# Shaping a nanobody against an excisionase

The target is an excisionase from Novosphingobium barchaimii, or possibly one domain of it.

Target sequence: MPFHRNAHRSNSSMPTPRQNDVGARTISVGLQEAARITGLSRRSLYNCASRGELPLRKVGAKTLVLVDDLHLLITGEAAV

Starting nanobody (VHH): EVQLVESGGGLVQAGGSLRLSCVASGISIKRSIMAWYRQPPGNERDWVATINPRGTNYADSVKGRFTVSRDNAKNTLYLQMNSLEPEDTATYYCWDLLYNIWGQGTLVTVSS

Backbone model:
């Protein structure tokens, strides 16, 4: 799945499987992947963001979302 | 330690069915956000389906043919694949969002 490294370029290279550590918790995805992961439309994701429920970050033309924030949005529980 | 182990891949004729399993250990999958991806030979890994507490979501190419589900008692994620086509040939991977961990993959080959 795309991380911000994989969101930059797409090839058959996969992220290395990770245990939970500080590095793994900074993983972000673009809005298309966020929609696939959550089952929410891009419009719904923007609505969540406008309500303060989902922090979005713009990096150039890309909009990114942290994986931990998607987890909290969908489950209602902070990542442990 | 968190681990995902896929199984159930094999050779199947076009039109056939196959069920893949992904056994999780070190985490409970009951409320997890998990997905299936597949990597066709010589191609990039593609999203297939996601399951989360709100429901399921599928790639257009598999809707109506594939069903993702989980068995909480066995801590196992399933992918039921029906009406298989040669284009479904790929290595299938399960993935957990929170831990960003993948299984080793299981190969599905669909012959015509």
């Amino acid at each position: 799945m795309p991380f911000h490294r994989n969101a930059h370029r797409s090839n058959s290279s996969m992220p290395t499987p990770r245990q939970n550590d500080v590095g793994a918790r900074t993983i972000s995805v673009g809005l298309q992947e966020a929609a696939r992961i959550t089952g929410l439309s891009r419009r719904s994701l923007y609505n969540c963001a406008s309500r303060g429920e989902l922090p979005l970050r713009k990096v150039g033309a890309k909009t990114l979302v942290l994986v931990d924030d998607l987890h909290l949005l969908i489950t209602g529980e902070a990542a442990v | 330690e968190v681990q995902l182990v896929e199984s159930g891949g094999g050779l199947v004729q076009a039109g056939g069915s196959l069920r893949l399993s992904c056994v999780a250990s070190g985490i409970s999958i009951k409320r997890s956000i998990m997905a299936w991806y597949r990597q066709p030979p010589g191609n990039e890994r593609d999203w297939v389906a996601t399951i989360n507490p709100r429901g399921t979501n599928y790639a257009d190419s598999v809707k109506g043919r594939f069903t993702v589900s989980r068995d909480n008692a066995k801590n196992t994620l399933y992918l039921q694949m029906n009406s298989l086509e040669p284009e479904d040939t790929a290595t299938y991977y399960c993935w957990d969002l929170l831990y960003n961990i993948w299984g080793q993959g299981t190969l599905v080959t669909v012959s015509s």

The site spans two largely helical stretches of the target, R36 to L40 and V67 to T75, with loop residues such as R25, I27 and E77 around them. Numbering runs sequentially along each chain, without an antibody scheme. All structures and binding changes here are computed, and none has been checked by measurement.

## Y99W

Does a larger aromatic ring in CDR3 help? With Y99W, predicted binding is about the same. Binder Y99 has no steady partner, whereas tryptophan rests against target R25 in a shifted pose. The added contact brings no clear benefit, so the starting design stays.

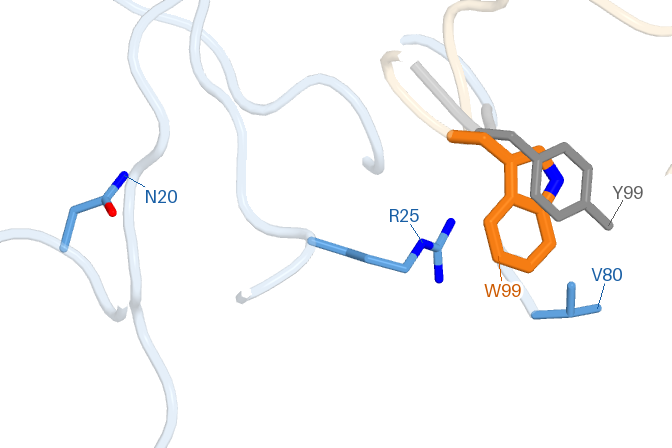
Y99W near target N20, R25 and V80, with the old side chain gray, the new one orange and target residues blue. Throughout, dashed lines are the polar contacts of just the one model drawn; some don't hold up in repeat predictions, and the text doesn't count them.

## I33P + L97R

How do proline in CDR1 and arginine in CDR3 fare? This candidate is a poorer predicted binder, with no reliable pose. Binder I33 normally touches target H71, I74 and T75, while L97 meets target I37 and V67. Proline may distort the backbone, or arginine may bury a charge among nonpolar groups.

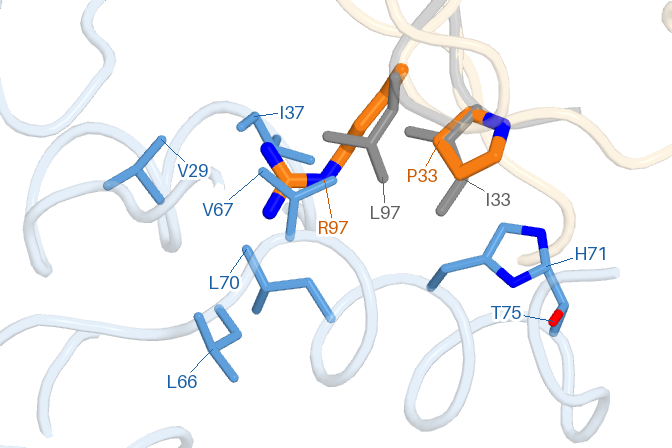
I33P + L97R overlaid on the earlier pose, near target I37, V67, H71 and T75.

## P53M + N100K

What about methionine in CDR2 with lysine in CDR3? The modelled interface deteriorates, and the binder's placement becomes uncertain. Beforehand, binder P53 lies against target T75 and binder N100 against target I27. Either a looser loop or the new charge could be responsible.

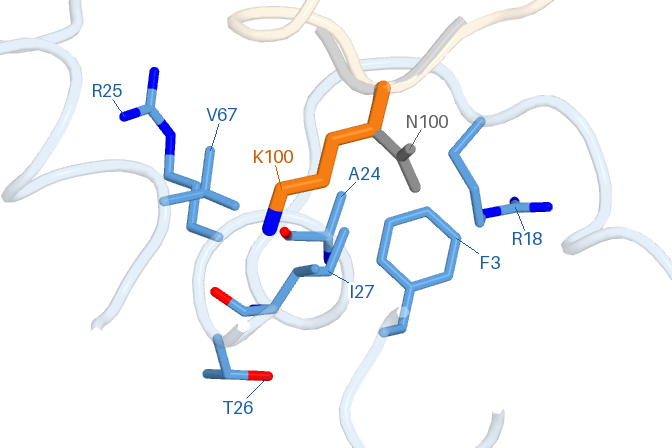
N100K overlaid on the earlier pose, near target R25, T26, I27 and V67.

## N52G

What happens when CDR2 gives up a side chain? N52G is a poorer predicted binder and finds no dependable pose. The asparagine hydrogen-bonds to the backbone of target I37 and T38 and touches I74. Glycine has no amide, so it probably removes an anchor.

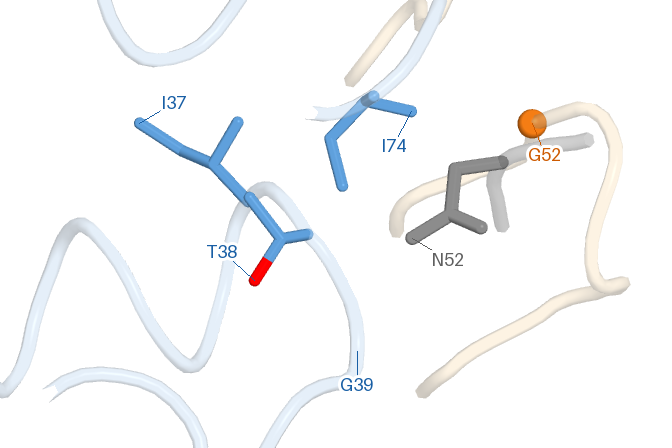
N52G beside target I37, T38, G39 and I74.

## R54S + Y99N

Do smaller polar residues suit CDR2 and CDR3? The modelled interface deteriorates, leaving no trustworthy pose. Binder R54 leans on target I74, while Y99 lacks a steady contact. Serine may be too short to replace arginine's hydrocarbon stem, though the paired swaps cannot be separated.

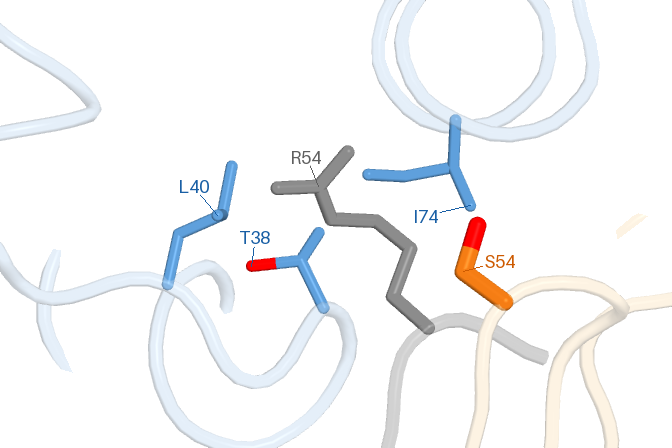
R54S beside target T38, L40 and I74.

## P53G

Is a more flexible CDR2 useful? P53G is a poorer predicted binder, without a settled placement. Proline touches target T75 and restricts the loop's backbone. Glycine offers neither bulk nor rigidity, and either may matter here.

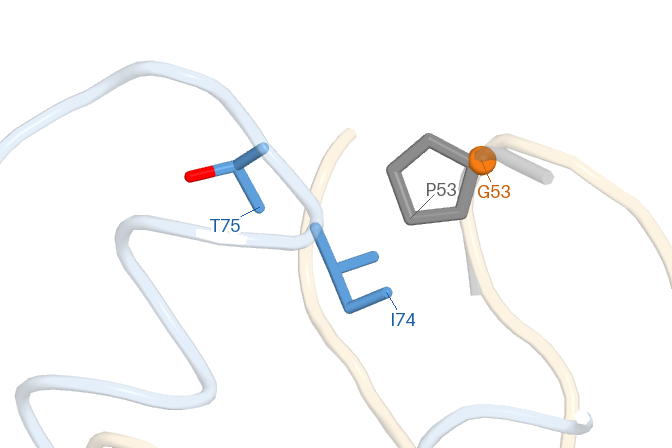
P53G overlaid on the earlier pose, beside target I74 and T75.

## R54W

What does trading a CDR2 charge for a broad ring do? The modelled interface improves, and R54W becomes the running best. Arginine touches only target I74. Tryptophan spreads over T38, L40, L73 and I74 and hydrogen-bonds to the I74 backbone, apparently suiting this mostly nonpolar patch. The pose shifts, and binder N100 leaves target I27.

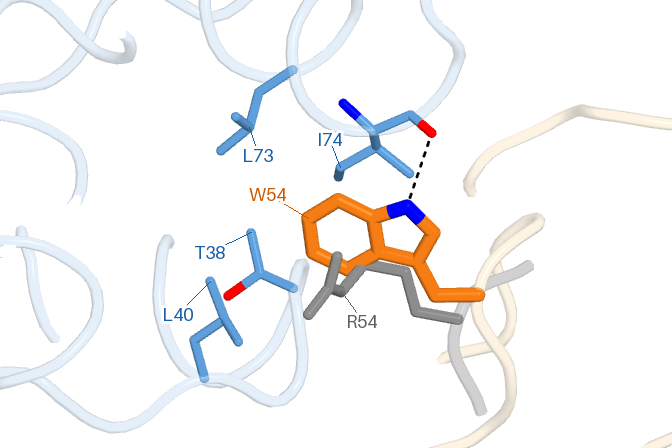
R54W beside target T38, L40, L73 and I74.

## N100Q

Does a longer amide in CDR3 matter? N100Q leaves predicted binding essentially unchanged and is not kept. Binder N100 now touches and hydrogen-bonds to target T26. In a shifted pose, glutamine bonds to the T26 backbone and touches both T26 and R25, seemingly an even trade.

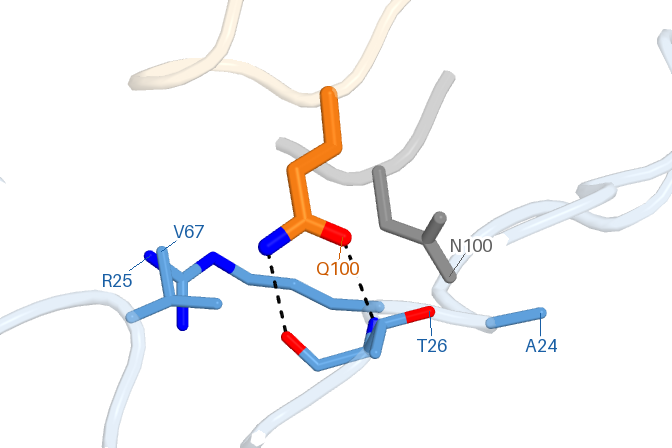
N100Q near target A24, R25, T26 and V67.

## N57F + I101T

How does phenylalanine in CDR2 combine with threonine in CDR3? This candidate is a far better predicted binder, and both swaps carry forward. Binder N57 touches target G39, whereas F57 covers T38 too. The pose shifts, and binder N52 regains a hydrogen bond to the target T38 backbone. Position 101 has no steady contact before or after, so the ring is the likelier contributor, but neither swap is tested alone.

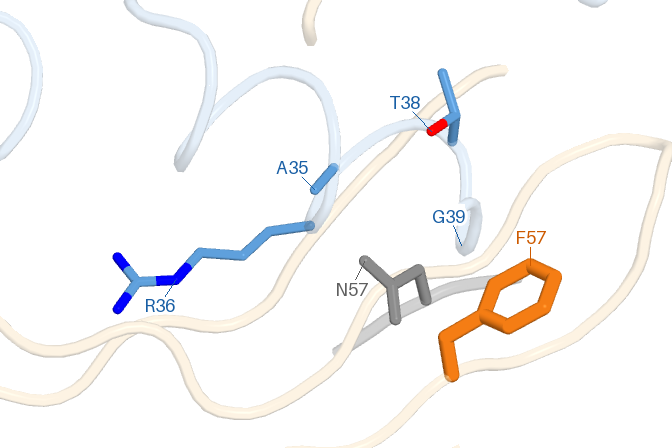
N57F beside target A35, R36, T38 and G39.

## Y99M

Can a flexible chain replace CDR3's tyrosine? With Y99M, the modelled interface deteriorates sharply, and no reliable pose emerges. In the running best, binder Y99 lies against target R25. A flat ring may suit arginine's planar charged group better than methionine does.

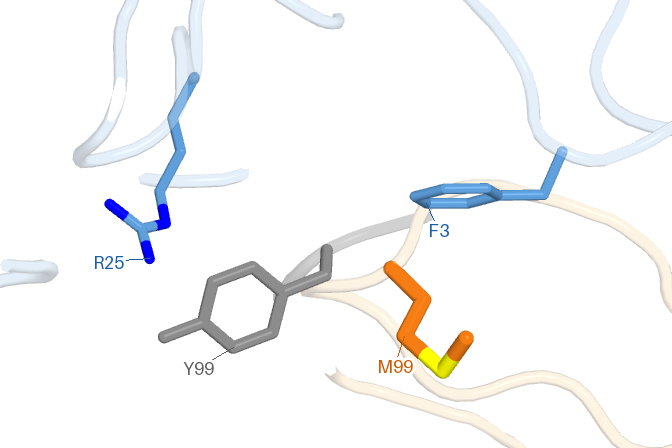
Y99M overlaid on the earlier pose, near target F3 and R25.

## I33W + T50Y

What do added rings in CDR1 and CDR2 bring? The candidate is a much poorer predicted binder, with its placement unresolved. Binder I33 already meets target H71, I74 and T75, while T50 touches target I37 and hydrogen-bonds to the R36 backbone. Large rings probably crowd one or both positions.

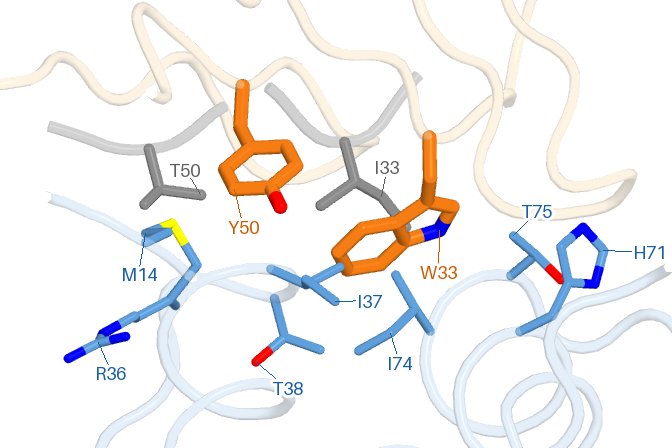
I33W + T50Y near target R36, I37, H71, I74 and T75.

## N100Y

How does a ring compare with CDR3's amide? With N100Y, the modelled interface improves, and the swap joins the running best. Asparagine, by now back against target I27, gives way to a tyrosine that reaches both I27 and V67, plausibly a better match for these nonpolar residues. As the pose shifts, binder L97 also meets target H71.

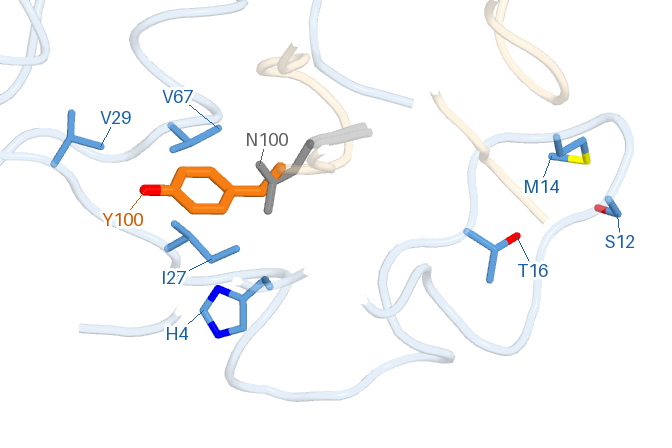
N100Y near target M14, I27, V29 and V67.

## F57E

Would an acidic side chain suit CDR2? F57E is a far poorer predicted binder and has no convincing pose. Phenylalanine lies over target T38 and G39. Glutamate lacks its flat surface and would probably shed water there without a compensating positive charge.

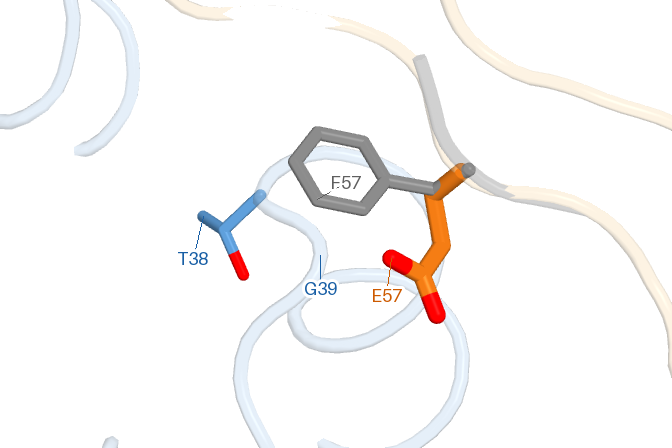
F57E overlaid on the earlier pose, beside target T38 and G39.

## I33V + Y99F

What follows from trimming a carbon in CDR1 and a hydroxyl in CDR3? The modelled interface improves, and both swaps are kept. Binder V33 retains target I74 but gives up H71 and T75. Binder Y99 at this point touches target P15, whereas F99 only grazes R25.

Elsewhere, binder R31 gains a salt bridge with target E77 and binder L97 reaches target L70, while W54 loses its hydrogen bond to the target backbone. These mixed changes do not clearly explain the gain or assign it to either swap.

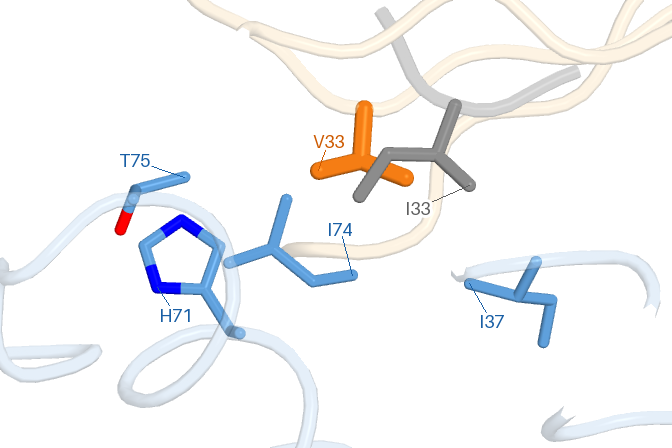
I33V near target I37, H71, I74 and T75.

## N52Y + L98D

Where do tyrosine in CDR2 and aspartate in CDR3 lead? The modelled interface deteriorates greatly, and the pose is uncertain. Tyrosine removes the amide that bonds to the backbone of target I37 and T38. Aspartate puts a charge where binder L98 rests on target H71 and A79. Either could be costly.

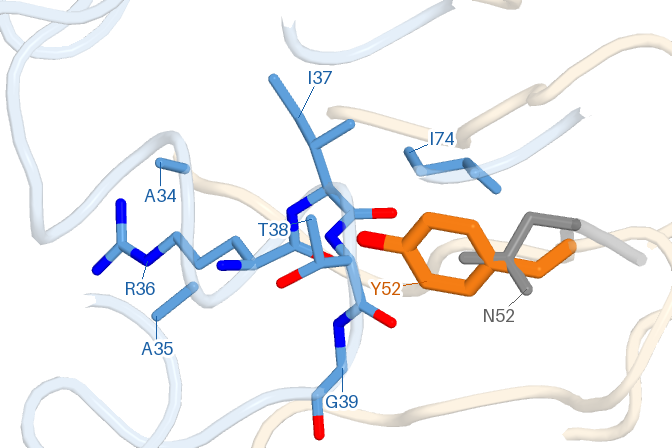
N52Y overlaid on the earlier pose, near target I37, T38, G39 and I74.

## L98Q

And a neutral polar residue at that CDR3 position? L98Q is an equivalent predicted binder, so the running best stands. Glutamine keeps target H71 but loses A79. In the shifted pose, binder framework residue Y37 gains a hydrogen bond to target E33, perhaps offsetting the loss.

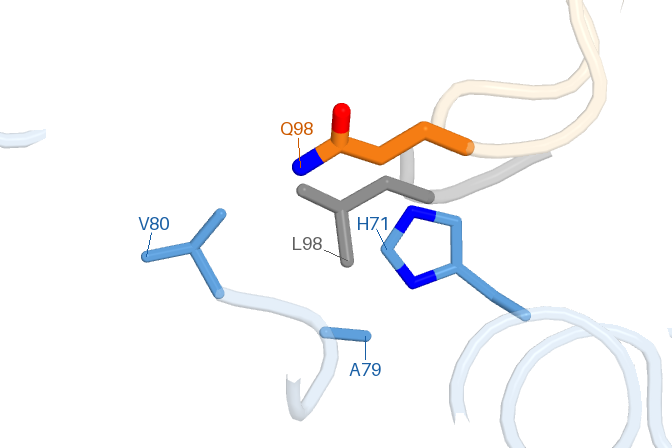
L98Q beside target H71, A79 and V80.

## The resulting design and the target's preferences

The best design overall carries I33V + R54W + N57F + Y99F + N100Y + I101T. It is a far better predicted binder than the start, with a confidently modelled interface.

Final sequence: EVQLVESGGGLVQAGGSLRLSCVASGISIKRSVMAWYRQPPGNERDWVATINPWGTFYADSVKGRFTVSRDNAKNTLYLQMNSLEPEDTATYYCWDLLFYTWGQGTLVTVSS

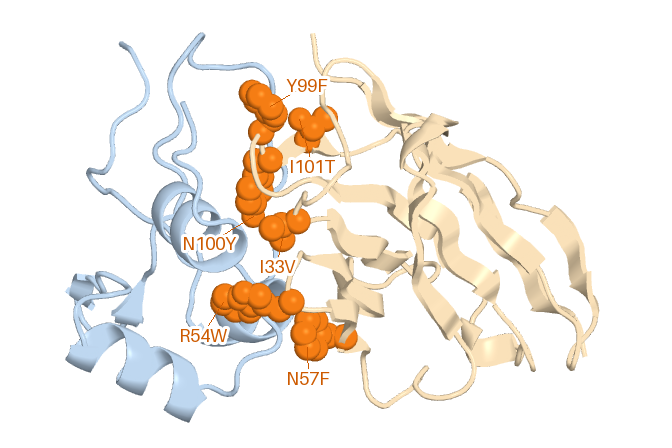
The whole final complex, with the target pale blue, the binder pale orange and side chains that differ from the start as orange spheres.

The predictions favor a binder that surrounds backbone hydrogen bonds with nonpolar packing. In CDR2, that means compact, polar T50 and N52 to hold the target backbone from R36 to T38, with proline retained at 53. Aromatic rings suit the flanks: W54 on target T38, L40, L73 and I74, and F57 over target T38 and G39.

In CDR3, the favored design sets W95 on target I37, L97 among target I37, V67, L70 and H71, and Y100 across target I27 and V67. Binder position 99 appears to prefer an aromatic residue despite its variable contacts, while 98 accepts leucine or glutamine. CDR1 supplies a small branched residue at 33 and pairs R31 with target E77.

The predictions argue against glycine at binder positions 52 or 53, glutamate at 57 and methionine at 99. Less certainly, because the swaps come in pairs, they also disfavor bulky rings at 33, 50 or 52, proline at 33, serine at 54, and charges at 97, 98 or 100.